Substitutions in a minibinder against a Nesterenkonia C40 family peptidase

The starting design is an 87-residue minibinder that lays two helices against its target, a C40 family peptidase from Nesterenkonia (possibly a single domain of it). All structures and outcomes here are computed, so they describe modelled binding and not measurements.

Target sequence: MVPASTTSESSSGGDGSVVGAAHDGLGTPYVWGGKDASGWDCSGFASWAYAQAGKDIPSNTYAMMDSMEQVSEPSPGDLVIQNGGAHVAIYVGNGQLIGANNPGVGTTMYSLDSPYWQTDMFLTA

Starting design: QKKFKKHERDEYEELRESLEDFIIFMAQIRAQIKYLKRKIERLEKEGDKENKETLKELKEMLEFFEEAEKEQDKKFEEMYEEYLKLQ

On the binder's first helix, F25 and I29 lie against target W32, I24 and Q28 meet the target's N60–Y62 stretch, and Q32, Y35 and K39 reach target N83, Q118 and P115, respectively. The second helix covers target Y116 and W117 with E57, L58 and M61, and the target's N102–G104 loop with F64. Each round makes one substitution in the current lead, initially the starting design.

Round 1. F25K, in the first helix, is predicted to strengthen binding greatly. The phenylalanine rested against target W32 and G33, whereas the lysine forms a salt bridge with target D41 and hydrogen bonds to target S43 and the S59 backbone. A long, positively charged side chain appears to satisfy polar groups that the ring could not use. This design becomes the current lead.

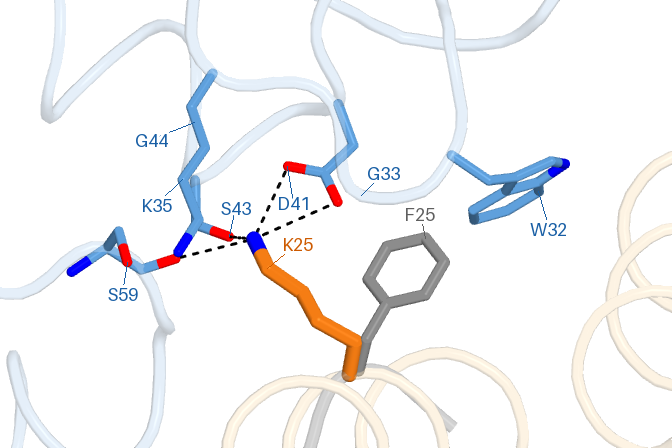
Binder F25K near target W32, D41, S43 and S59, with the old side chain in gray, the new one in orange and target residues in blue. Throughout, dashed lines are the polar contacts of just the one model drawn; the text follows the consensus of the predictions, so the two can differ.

Round 2. With Q32G, also in the first helix, the design is far less likely to bind, by the model. The glutamine hydrogen-bonded to target N83 and touched A86; with glycine, the binder cannot be placed reliably. Losing the side chain and adding a residue that loosens helices may both contribute. Glutamine stays.

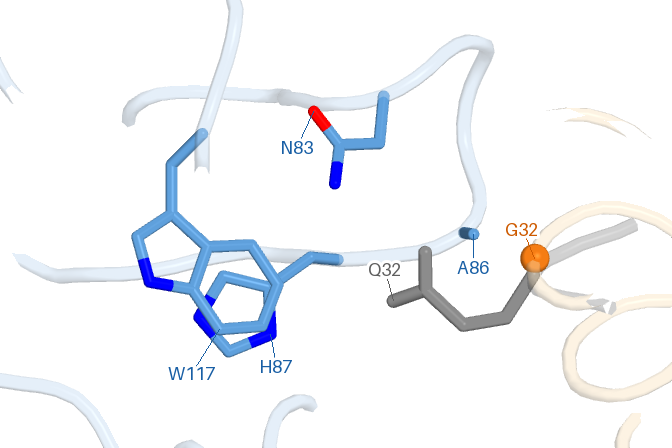
Binder Q32G beside target N83, A86, H87 and W117.

Round 3. Q32N weakens predicted binding sharply. Asparagine still touches target A86, but its hydrogen bond goes to that residue's backbone instead of to N83. It has glutamine's amide on a chain one carbon shorter, which suggests that reach matters here. The lead is unchanged.

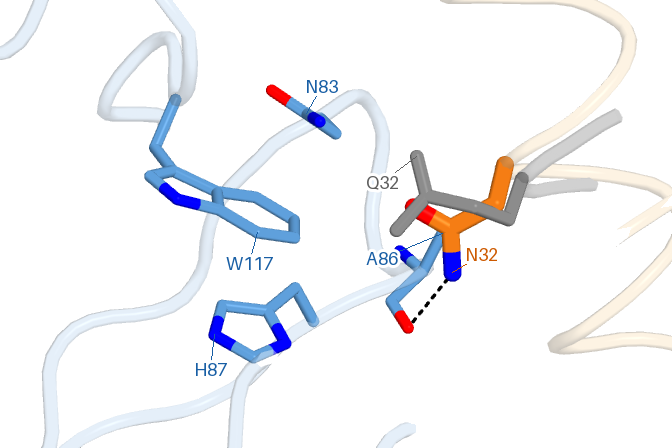
Binder Q32N with target N83, A86, H87 and W117.

Round 4. I29A, in the first helix, leaves predicted binding about the same. Alanine still meets target W32, as isoleucine did, and binder M26 now touches that ring too, while binder Q28 loses contact with target N60. The bulk of isoleucine seems dispensable, perhaps because the methionine compensates. The substitution is not kept.

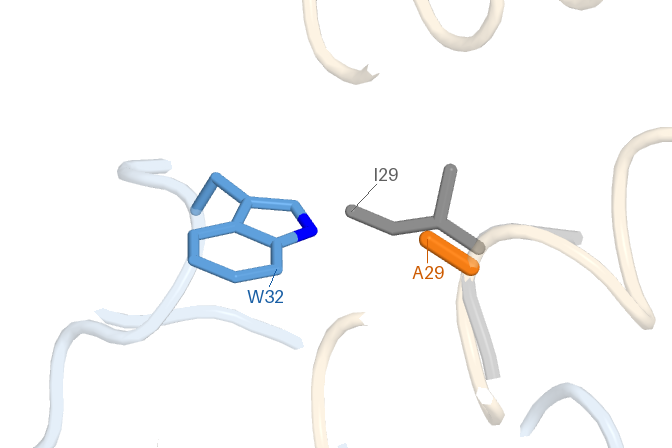
Binder I29A next to target W32.

Round 5. F65Y, in the second helix, makes little difference to the modelled likelihood of binding. In the current lead, the phenylalanine lies against target W32; tyrosine gives that up for a hydrogen bond to the target's N101 backbone, and binder Q32 settles closer against target N83. The exchange appears roughly even, and phenylalanine remains.

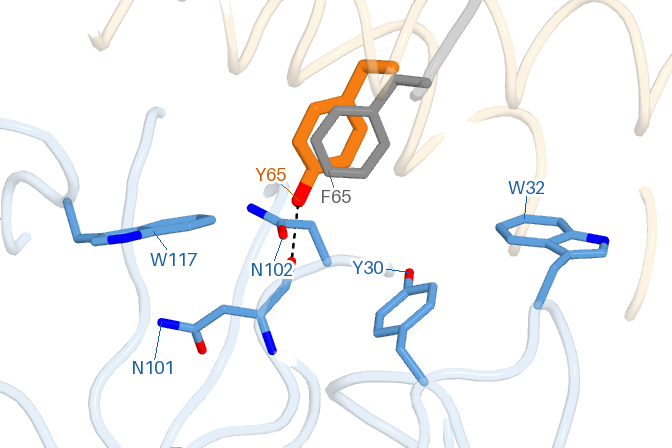
Binder F65Y among target Y30, W32, N101, N102 and W117.

Round 6. K39I, further along the first helix, is predicted to weaken binding. Lysine donated a hydrogen bond to the backbone of target P115, while the shorter, nonpolar isoleucine makes no lasting contact with the target. Binder M26 picks up target W32, but that apparently does not cover the loss. The lead keeps lysine.

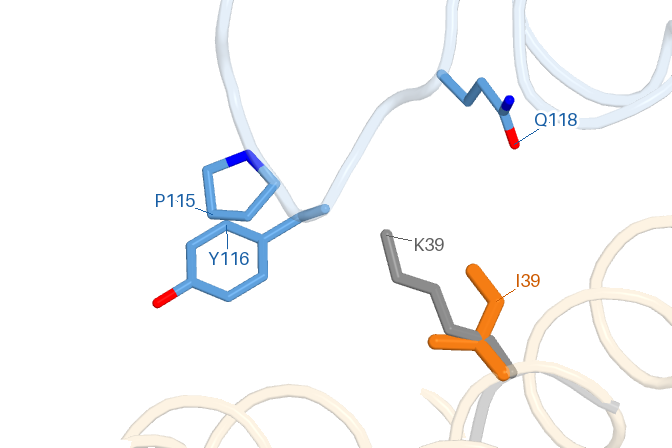
Binder K39I near target P115, Y116 and Q118.

Round 7. Y35K, in the first helix, makes binding much less likely, by the model. The tyrosine lay against target N83, and with lysine no dependable binding arrangement emerges. A flexible, charged chain may be a poor stand-in for a flat ring against this loop. The substitution is dropped.

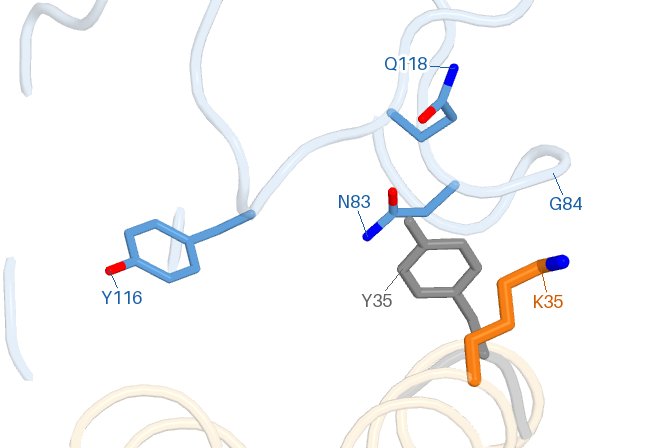
Binder Y35K beside target N83, G84, Y116 and Q118.

Round 8. Predicted binding falls steeply with Y35L. Leucine replaces the ring that met target N83 with a branched hydrocarbon, and the binder's placement becomes uncertain. Hydrophobic character alone seems insufficient at this position, so tyrosine stays.

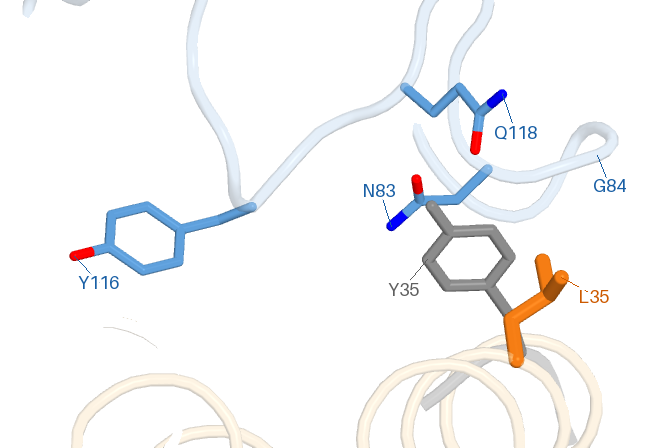
Binder Y35L with target N83, G84, Y116 and Q118.

Round 9. Y35Q is predicted to weaken binding severely. An amide could in principle pair with target N83, where the tyrosine rested, but the model finds no convincing complex. Charged, aliphatic and amide replacements share the lack of an aromatic ring, the likeliest explanation. The current lead stands.

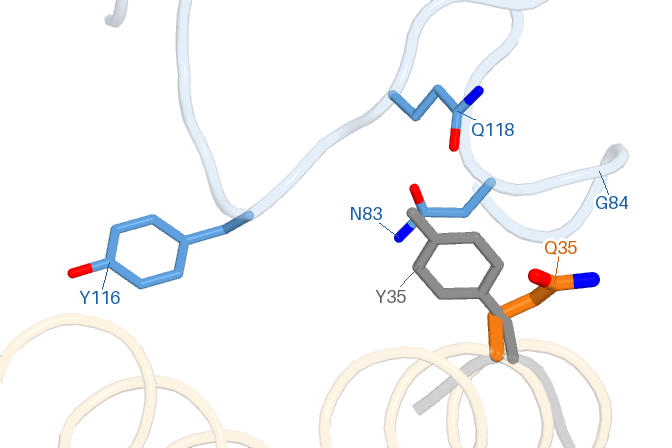
Binder Y35Q near target N83, G84, Y116 and Q118.

Round 10. With F65L, the model rates the design far less likely to bind. The phenylalanine touched target W32, and the leucine variant has no well-defined position on the target. Since tyrosine was tolerated without that contact, the requirement is probably for a large aromatic side chain more than for W32 itself. Phenylalanine is retained.

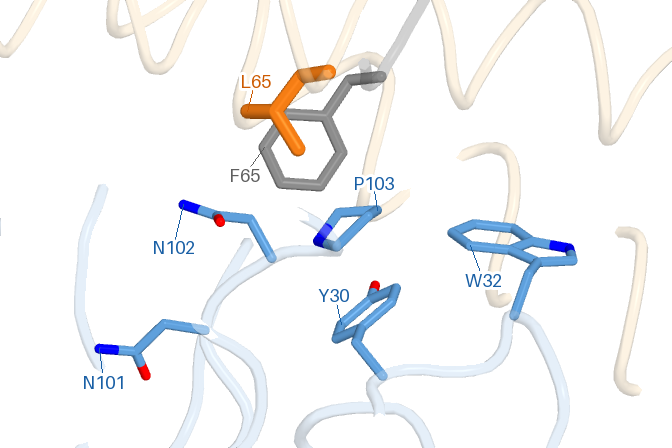
Binder F65L among target Y30, W32, N101, N102 and P103.

Round 11. Y35F is predicted to strengthen binding. The ring keeps tyrosine's contact with target N83 and also meets Q118, while binder M26 gains contact with target W32. Removing the hydroxyl may let the ring sit more snugly between the two target amides. This design becomes the current lead.

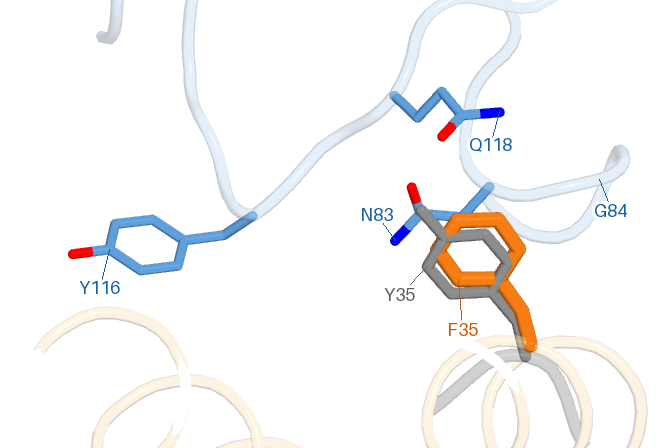
Binder Y35F beside target N83, G84, Y116 and Q118.

Round 12. Modelled binding is essentially unchanged by R42K, in the first helix. Arginine only grazed target Q118, and lysine has no consistent partner on the target. This position at the rim seems to contribute little with either positive residue, and arginine stays.

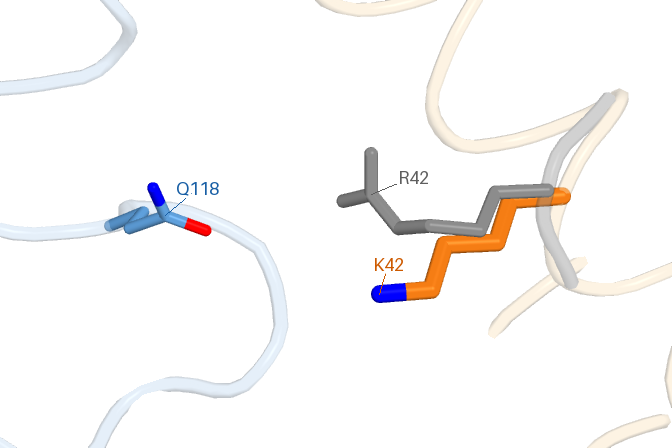
Binder R42K next to target Q118.

Round 13. F35H makes the design less likely to bind, by the model. Histidine keeps phenylalanine's contacts with target N83 and Q118 and adds a hydrogen bond to N83. Elsewhere, binder Q28 loses a hydrogen bond to target S43, and binder A31 leaves target A86. The smaller, polar ring may shift the helix at a cost exceeding the local gain. The lead keeps phenylalanine.

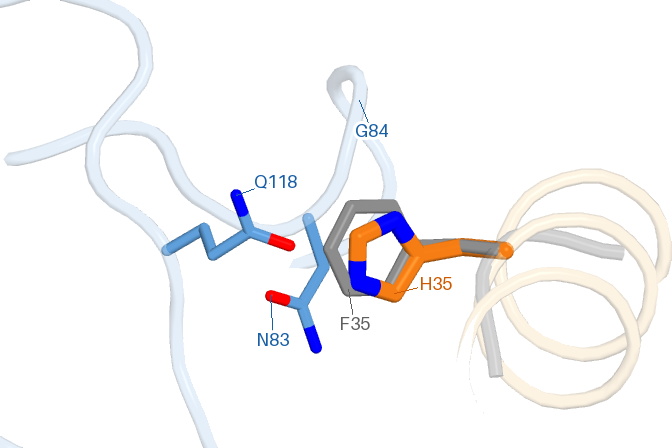
Binder F35H with target N83, G84 and Q118.

Round 14. K25R neither strengthens nor weakens predicted binding appreciably. Arginine preserves lysine's salt bridge to target D41, its hydrogen bond to the S59 backbone and its contact with W32. It loses the bond to target S43 and reaches G33 and the target's like-charged K35. Positive charge near D41 seems to be the feature that counts. Lysine remains.

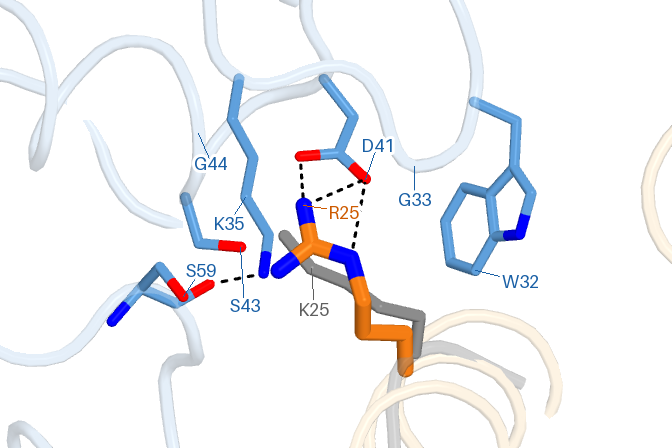
Binder K25R among target W32, G33, K35, D41, S43, G44 and S59.

Round 15. After A31N, in the first helix, the design is about as likely to bind as before, by the model. Alanine touched target A86, whereas asparagine hydrogen-bonds to target Y62. The polar contact apparently just offsets the lost nonpolar one, and the substitution is not adopted.

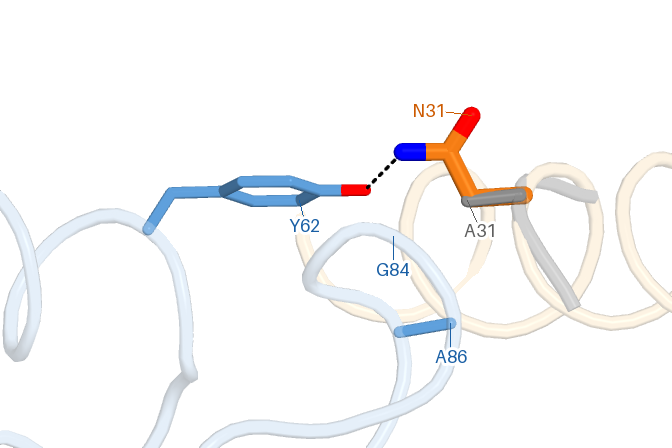
Binder A31N near target Y62, G84 and A86.

Round 16. F64E, in the second helix, strengthens predicted binding. Phenylalanine lay across target N102, P103 and G104. Glutamate keeps the P103 contact and hydrogen-bonds to N102 and the G104 backbone, while binder F65 gains contact with target W117. The carboxylate probably suits this loop because it accepts hydrogen bonds from groups that the ring merely covered. This design becomes the current lead.

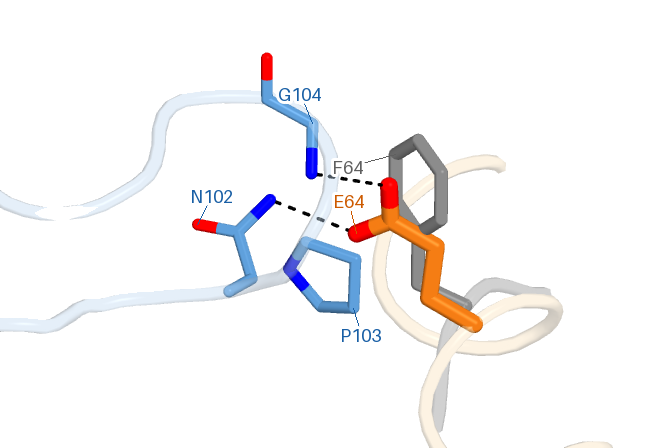
Binder F64E beside target N102, P103 and G104.

Round 17. A27V, in the first helix, has no clear effect on predicted binding. Valine still touches target Y62 but lacks the hydrogen bond that alanine's backbone made to it. Binder Q28 gains a hydrogen bond to target T61 and contact with A86 while leaving N60, and binder A31 loses target A86. These shifts seem to cancel, and alanine stays.

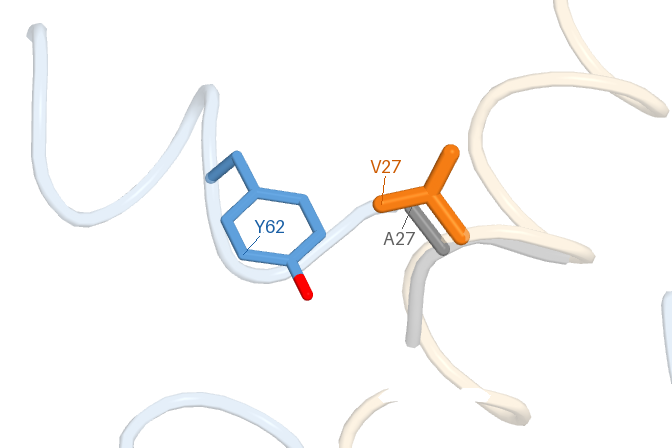
Binder A27V next to target Y62.

The best design overall carries F25K, Y35F and F64E. By the model, it is far more likely to bind than the starting design, and its interface is predicted with confidence.

Final design: QKKFKKHERDEYEELRESLEDFIIKMAQIRAQIKFLKRKIERLEKEGDKENKETLKELKEMLEEFEEAEKEQDKKFEEMYEEYLKLQ

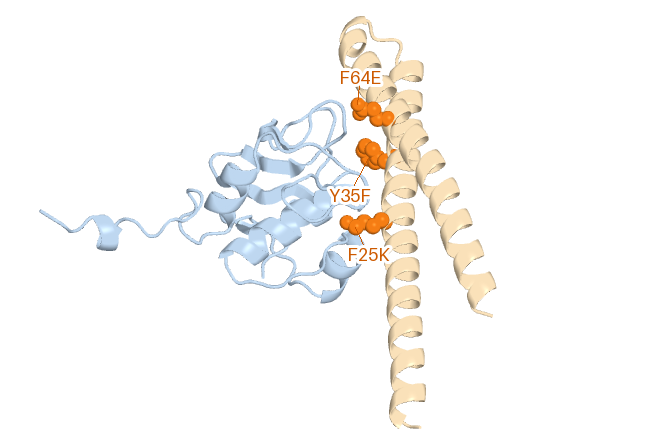
The final complex, with the target in pale blue, the binder in pale orange and side chains that differ from the start as orange spheres.

On the binder's first helix, the predictions favor a long, positive side chain at 25 facing target D41, glutamine at 32 reaching target N83, phenylalanine at 35 against target N83 and Q118, and lysine at 39 for the target's P115 backbone. On the second, they favor glutamate at 64 for the target's N102–G104 loop and a large aromatic residue at 65. Binder Q28, hydrogen-bonded to target S43 and T61, and the E57, L58 and M61 patch over target Y116 and W117 also support the modelled interface, though none was varied. Binder positions 27, 29, 31 and 42 tolerate the replacements tried. The predictions argue against shortening the side chain at 32, putting a non-aromatic residue or histidine at 35, and using isoleucine at 39 or leucine at 65.